# Shaping a minibinder for a cotransporter subdomain

The target is the second C-terminal subdomain of a Methanococcoides burtonii cation-chloride cotransporter: MLLLTPPLSKEWEEDISRLVQKALQNRIGIVIYAAHPKSGLERHKSINLWIDDKSPEWEISMDLGNMDLAILVGYKLKRKWKASMNLITAVDDEEQKKKAVEYTQTLAELARLPNVNHFALIGSIEGIAHEAPQAALNIFNLSNEPDFELIRRMVELTGSSCLFTIDSGEENALA

The starting design is a 71-residue minibinder: MDERLRAPPDEVAVKVYKVRDPDDFSDALSRGAYIVVRADDRVEPDLLELMMDLNGLLDPEAEEEIYILER

Backbone model:
């Protein structure tokens, strides 16, 4: 696993992106820790785990796409910190809320995440960031190379430190 | 080397390297080392704590190595 922080300047972004691509080529998963300037990891009280859009069906599958490393990281930290956890989805409308909650309930059972809360909020991830429960840490997954503008924006919008994961393809949260 | 003398939260010995090129990580990556990188700054206490809390997540036998990327 490669744990890194976002580059502080644009001149480093290319170097960090190259490092990430080399790690993925070696089947090494990526975790990017983006610290909020005022909110550290203090107290370790609560974790938000953001779940991918599975619309329209929200069908449970053993193929989690890019969510495996994020779920594993969330599980490890939840245990270590004895933190509460919220599973959060962004959905299109009220009809999708019920499907999304049922999906995240089944996912939590399969991934061994006991006693978690479930939130399905209408809007885009960026649009609902301020409506999500406040947490000490927000965990997001990415499908490919890091988007450092998005990373900085989500730290601002959530008002918390964030983790961003990139799966190598070797991770299995449901094993 | 001074980063090795910072008080990490646990008993794990941490090797700290200063490198100028992402290609210098190729050997560590091929070994599956647990790698922590900060480009232009010291390793922060919160990052060290997170590193220790995630230790052994994917491979409990992986060696922990810290790389500081400098320009």
């Amino acid at each position: 696993m490669l744990l890194l922080t976002p580059p502080l300047s644009k001149e480093w972004e290319e170097d960090i992106s190259r490092l990430v691509q080399k790690a993925l080529q070696n089947r090494i998963g990526i975790v990017i820790y983006a610290a909020h300037p005022k909110s550290g990891l203090e107290r370790h009280k609560s974790i938000n785990l953001w779940i991918d859009d599975k619309s329209p069906e929200w069908e449970i599958s053993m193929d989690l796409g890019n969510m495996d490393l994020a779920i594993l990281v969330g599980y490890k930290l939840k245990r270590k910190w004895k933190a509460s956890m919220n599973l959060i989805t962004a959905v299109d409308d009220e009809e999708q809320k019920k499907k999304a909650v049922e999906y995240t309930q089944t996912l939590a059972e399969l991934a061994r995440l006991p006693n978690v809360n479930h939130f399905a909020l209408i809007g885009s991830i960026e649009g609902i960031a301020h409506e999500a429960p406040q947490a000490a840490l927000n965990i997001f997954n990415l499908s490919n190379e890091p988007d450092f503008e998005l990373i900085r924006r989500m730290v601002e919008l959530t008002g918390s430190s964030c983790l961003f994961t990139i799966d190598s393809g070797e991770e299995n949260a449901l094993a | 080397m001074d980063e090795r003398l910072r008080a990490p939260p646990d008993e794990v010995a941490v090797k700290v390297y200063k490198v100028r090129d992402p290609d210098d990580f190729s050997d560590a990556l091929s070994r599956g080392a647990y790698i922590v990188v900060r480009a232009d700054d010291r390793v922060e206490p919160d990052l060290l704590e997170l590193m220790m809390d995630l230790n052994g997540l994917l491979d409990p036998e992986a060696e922990e190595e810290i790389y500081i990327l400098e320009r």

At the site, the binder's second strand pairs with target M1, L3 and T5. Its first helix meets the target helix bearing L19 and K22, and its second helix covers a largely hydrophobic patch around target Y33, L77 and W81.

All structures and outcomes are computed, reflecting how a model judges each variant's interface, and none is measured. Each round changes the binder's parent sequence, the best design so far.

## The two helices

Round 1. Binder P22 rests on target D15 and L19, while E70 grazes target W12. What does P22E/E70I do?

Result: Predicted affinity is lower, and the parent stays. No reliable pose emerges, though a glutamate near target D15 might be repelled.

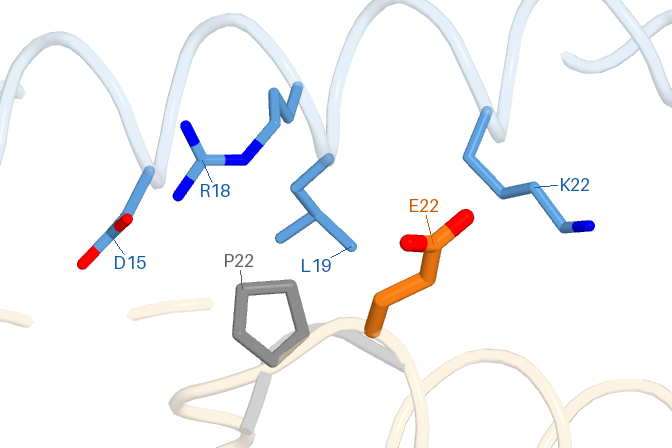
P22E beside target D15, R18, L19 and K22, with the old side chain gray, the new one orange and target residues blue. Throughout, dashed lines are the polar contacts of just the one model drawn; some don't hold up in repeat predictions, and the text doesn't count them.

Round 2. Binder D40 brushes target L8 and W12, and L54 sits among target M1, V73, K76 and L77. How does D40K/L54A fare?

Result: Predicted affinity falls sharply, with no dependable pose. Alanine may leave a cavity, but either change could be responsible.

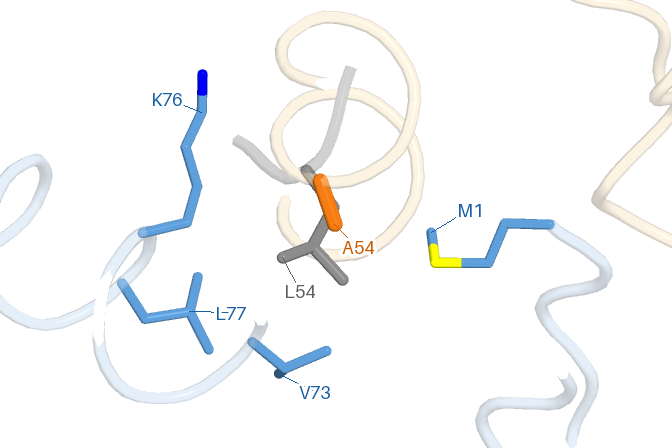
L54A overlaid on the parent's pose, with target M1, V73, K76 and L77.

Round 3. Binder L29 contacts target K22, A23 and I28, while R71 engages target E11, W12 and D15. What if both change along with L54, in L29S/L54K/R71I?

Result: This is predicted to destabilize the complex greatly. The pose is uncertain, but removing two hydrophobic side chains and the salt bridge to target D15 could all contribute.

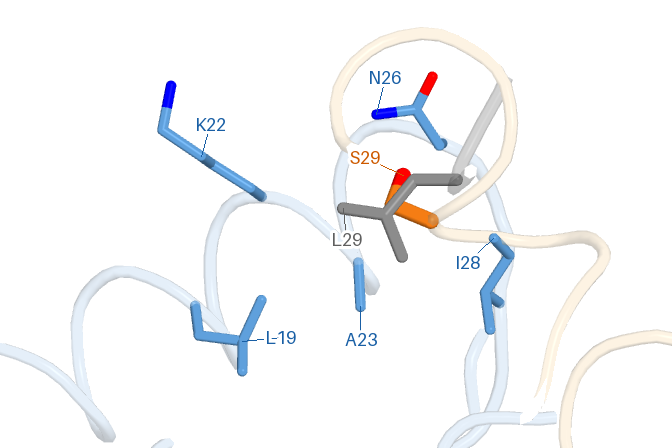
L29S overlaid on the parent's pose, with target L19, K22, A23, N26 and I28.

Round 4. What about L54V alone, where leucine meets target M1, V73, K76 and L77?

Result: Predicted affinity is much lower, and the binder cannot be placed reliably. Valine is also hydrophobic, so this position probably needs leucine's reach or its greater preference for a helix.

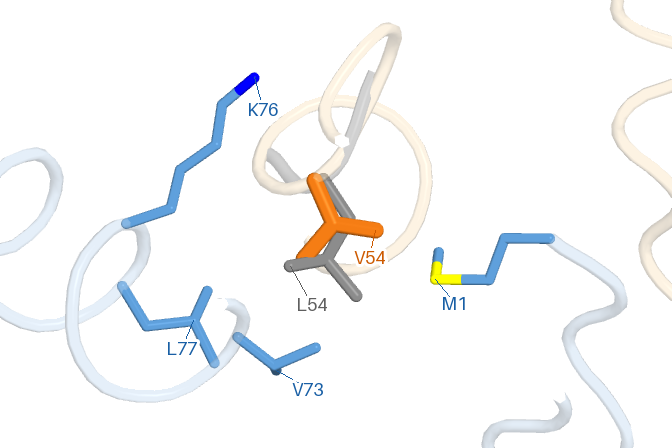
L54V with target M1, V73, K76 and L77.

Round 5. Binder F25 touches target L19, and L50 covers target Y33, L41, L77 and W81. Binder D53 leans on target K80 and hydrogen-bonds to W81. What follows from F25V/L50I/D53V?

Result: Predicted affinity rises, and this becomes the parent sequence. V25 keeps target L19, I50 trades target L77 for L3, and V53 lies against target K76, L77 and K80. A nonpolar side chain may suit that leucine and the lysines' carbon chains better than aspartate, although no change is isolated.

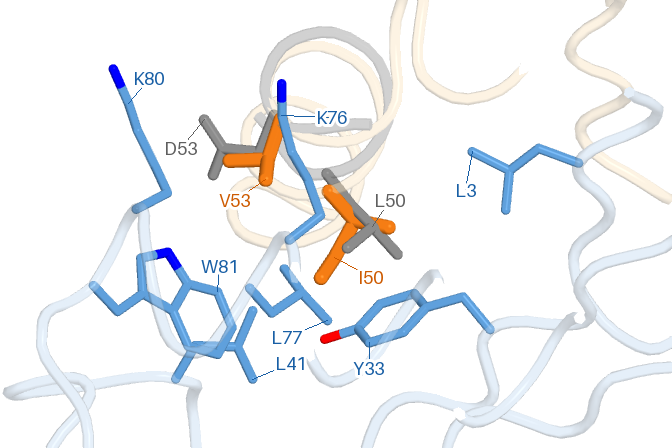
L50I and D53V with target L3, Y33, L41, K76, L77, K80 and W81.

## The paired strand and nearby loops

Round 6. Binder V37 makes backbone hydrogen bonds with target L3 and T5 and touches L4. What does V37L bring?

Result: It is expected to enhance affinity and is carried forward. L37 keeps the backbone bonds but loses target L4, while binder D40 gains a backbone hydrogen bond to target T5. The strand may settle more favorably, though the leucine's own contacts do not explain the gain.

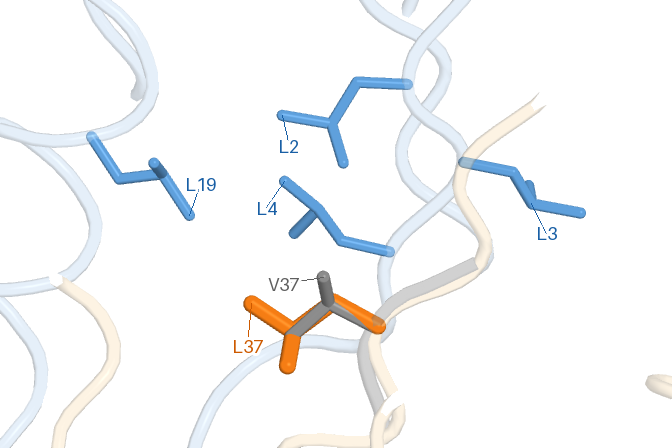
V37L with target L2, L3, L4 and L19.

Round 7. Binder I35 pairs with target M1 and L3 and touches L2, while E49 hydrogen-bonds to target W81. How does I35V/E49D compare?

Result: Predicted affinity is higher, and both changes join the parent sequence. V35 preserves the strand contacts, D49 bonds to target H44 instead, and binder V53 gains target W81. The shorter side chains may allow a closer fit.

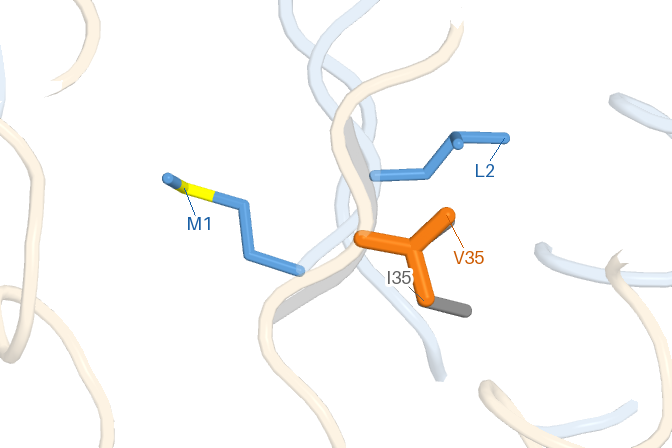
I35V with target M1 and L2.

Round 8. Binder D40 meets target T5 and L8. Binder L69 rests on target W12, which binder R71 only skims. What comes of D40L/L69Q/R71E?

Result: Predicted affinity drops steeply, leaving no trustworthy pose. Poorer hydrophobic cover for target W12 is one possible cause.

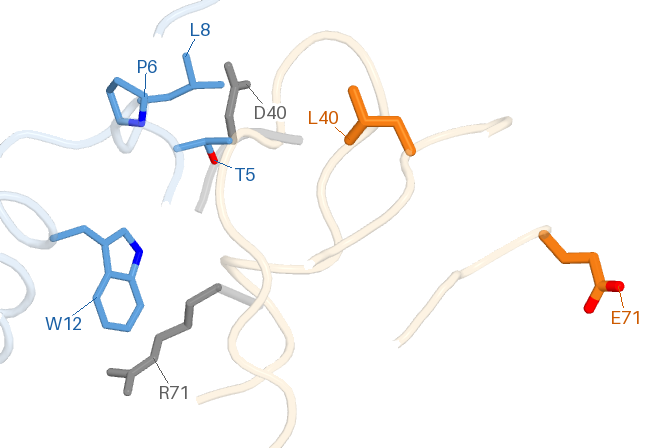
D40L and R71E overlaid on the parent's pose, with target T5, P6, L8 and W12.

## The second helix and its surroundings

Round 9. Binder L47 contacts target T5 and Y33, and L54 now touches target M1 and V73. What happens with L47I/L54A?

Result: The pair is expected to reduce affinity greatly. I47 keeps only target Y33, and A54 scarcely reaches target M1. Given round 4, shortening L54 is a likely contributor.

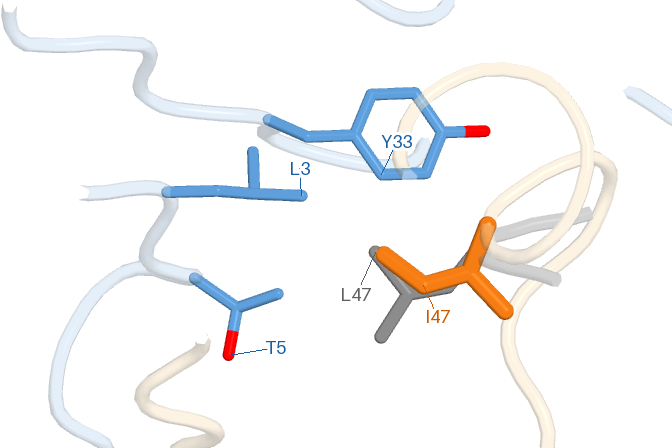
L47I with target L3, T5 and Y33.

Round 10. Binder M1 has no steady partner, D40 meets target T5 and L8, and L58 touches target M1, L69 and E171. Where does M1V/D40L/L58N lead?

Result: Predicted affinity is far lower. V1 finds target Y75 and A111, but L40 loses the bond to target T5, and N58 merely brushes target M1. These losses probably outweigh the new contacts.

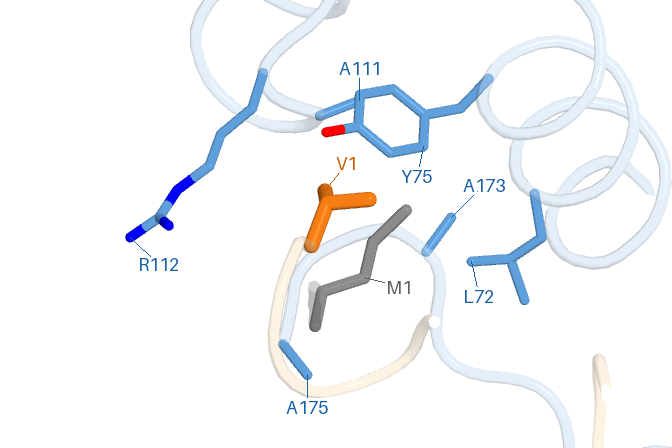
M1V with target L72, Y75, A111, R112, A173 and A175.

Round 11. Binder V53 lies against target K76, L77, K80 and W81, with D40 still at target T5 and L8. What does D40E/V53I do?

Result: Predicted affinity is essentially unchanged, so the parent stays. I53 keeps the same partners, and E40 retains target L8 without the T5 bond. Preserving charge and hydrophobic character may explain the tolerance.

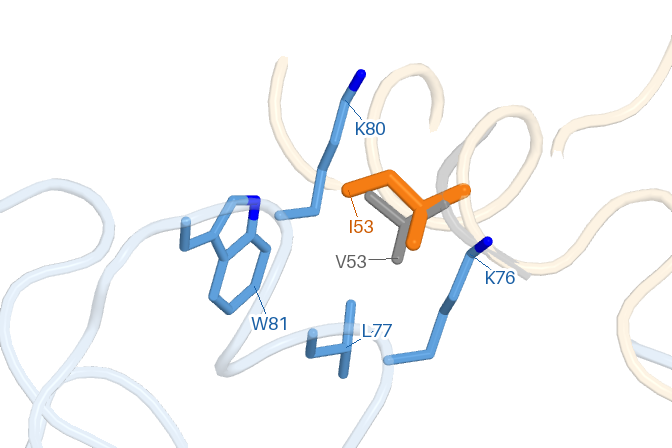
V53I with target K76, L77, K80 and W81.

Round 12. Binder R6 makes no lasting contact, L37 pairs with target L3 and T5, and L57 touches target L72, V73 and K76. What about R6N/L37M/L57F?

Result: Predicted affinity falls a long way. M37 reaches target L4 and L19 but loses the L3 backbone bond, and F57 loses target V73. Disturbed strand pairing may be part of the cost.

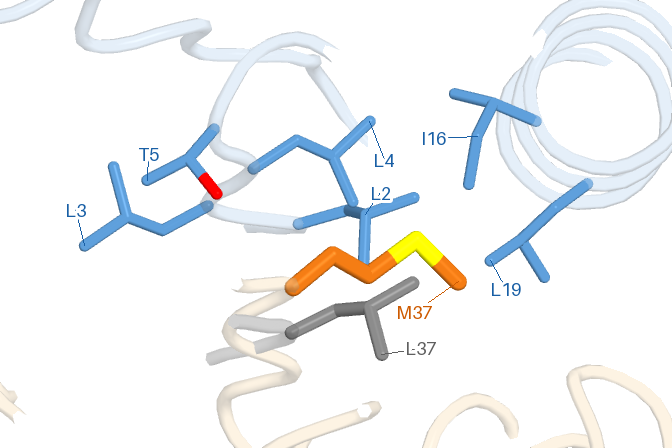
L37M with target L2, L3, L4, T5, I16 and L19.

Round 13. Binder V36 touches target L3, and I50 nestles among target L3, Y33, L41, W81 and L163. How does V36F/I50S fare?

Result: It is predicted to destabilize the complex severely, and the pose shifts. F36 still meets target L3, but S50 retains only target Y33. Serine seems too small and polar for this pocket, though the phenylalanine may also interfere.

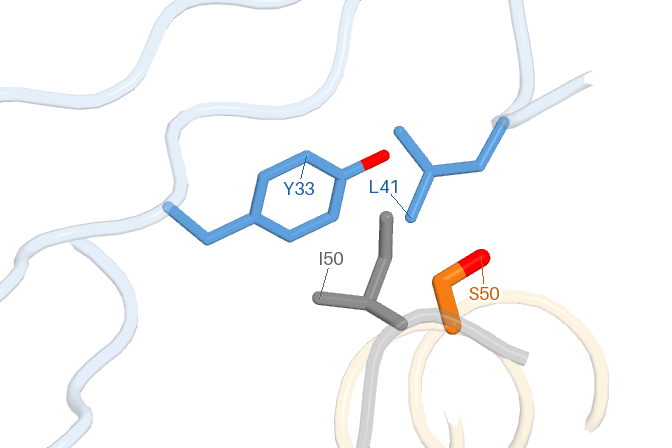
I50S with target Y33 and L41, the parent overlaid on the new pose.

## The strand and the edges of the site

Round 14. Binder L37 bonds through its backbone to target L3 and T5. What does L37W do alone?

Result: Predicted affinity is much lower, with no reliable pose. Tryptophan is probably too bulky to let the strands pair.

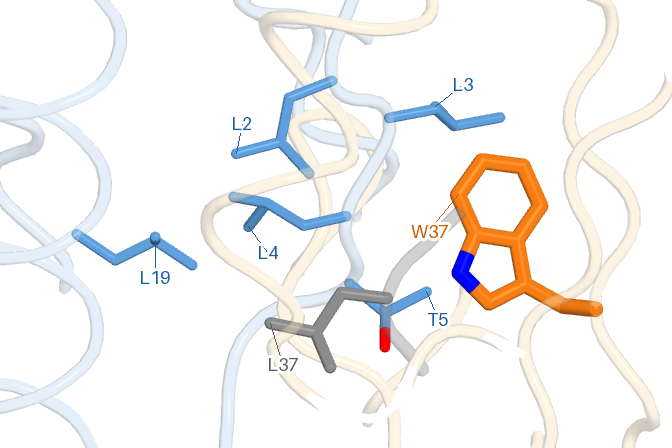
L37W overlaid on the parent's pose, with target L2, L3, L4, T5 and L19.

Round 15. Binder R4 has no steady partner, R42 skims target A35 and P37, and E70 grazes target W12. What follows from R4T/R42L/E70T?

Result: Predicted affinity falls sharply. None of the new residues holds a contact, and backbone bonds to target M1 and T5 disappear elsewhere. The local contacts do not explain why.

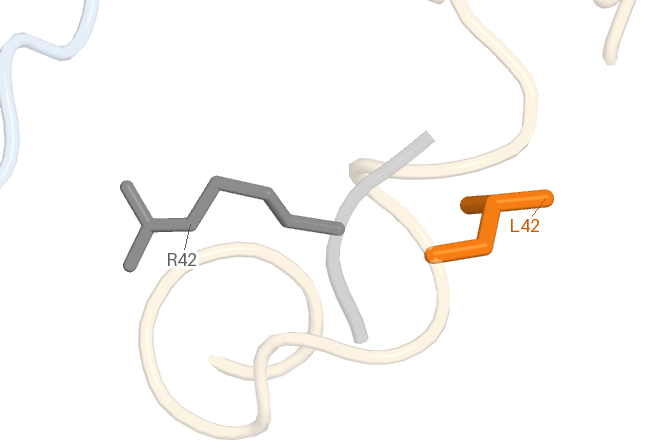
R42L, the parent overlaid on the new pose, with no target residue near enough to draw.

Round 16. Binder M1 lacks a lasting contact, D46 hydrogen-bonds to the backbone of target L41, and V53 meets target K76, L77, K80 and W81. What comes of M1I/D46A/V53I?

Result: The combination is expected to reduce affinity greatly. I1 stays unengaged, A46 trades target L41 for Y33 and W81, and I53 keeps only target K76 and L77. Since V53I is tolerated in round 11, losing the aspartate's bond is a plausible cause.

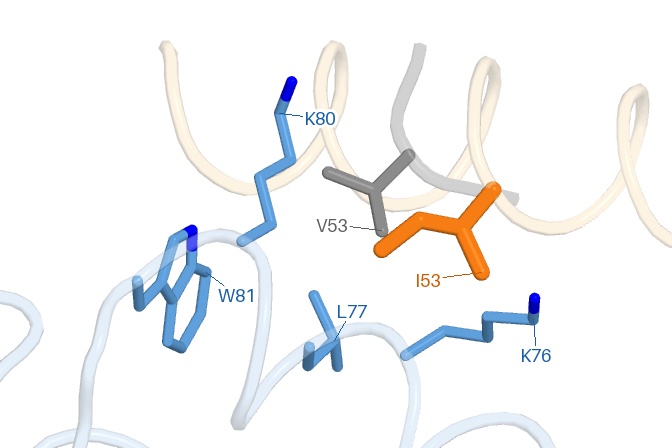
V53I beside target K76, L77, K80 and W81.

Round 17. Binder S26 lightly touches target L19 and K22, and M51 rests on target L3. What does S26L/M51I do?

Result: It is predicted to stabilize the complex, and both changes are kept. L26 settles against target L19 and K22, while I51 retains target L3. Fuller hydrophobic contact at position 26 may help, though M51I could contribute too.

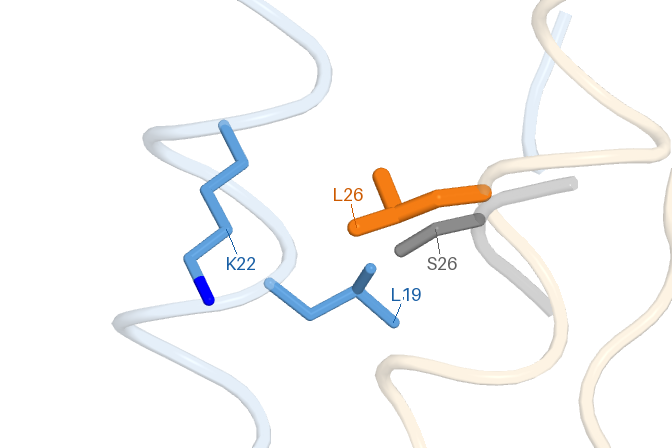
S26L with target L19 and K22.

## The whole interface

The best design carries F25V/S26L/I35V/V37L/E49D/L50I/M51I/D53V, and its predicted affinity is far higher than at the start: MDERLRAPPDEVAVKVYKVRDPDDVLDALSRGAYVVLRADDRVEPDLLDIIMVLNGLLDPEAEEEIYILER

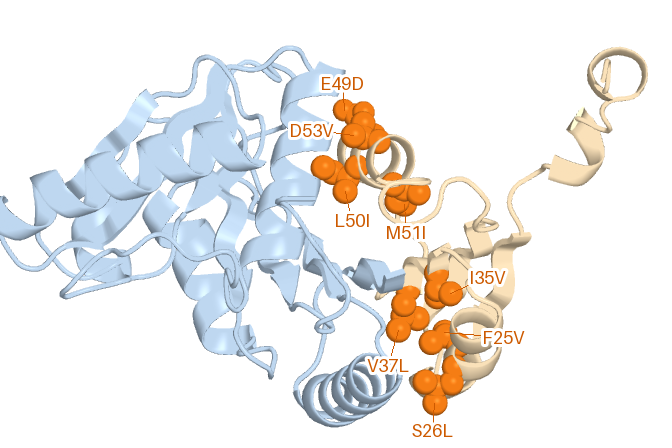
The final complex, with the target pale blue, the binder pale orange and side chains that differ from the start as orange spheres.

What does this target want? The predictions favor a binder strand whose positions 35 and 37 pair with target M1, L3 and T5. Valine serves at 35, and leucine does best of the residues tried at 37.

Along the second helix and the following loop, they favor aliphatic side chains. Binder I50 fills the pocket at target Y33 and W81, valine or isoleucine suits 53, and leucines occupy 47, 54, 57 and 58, with the clearest evidence for L54. On the other flank, binder P22, V25, L26 and L29 cover the surface around target L19 and I28, and binder L69 covers target W12.

Polar contacts line the modelled rim, joining binder D23 to target K22, D46 to target L41, D49 to target H44, and R71 to target D15.

The predictions argue against shortening L54 or placing tryptophan at 37. Less directly, because the changes come in groups, they disfavor polar residues in the hydrophobic patches, removal of D46, and loop changes that loosen the strand pairing.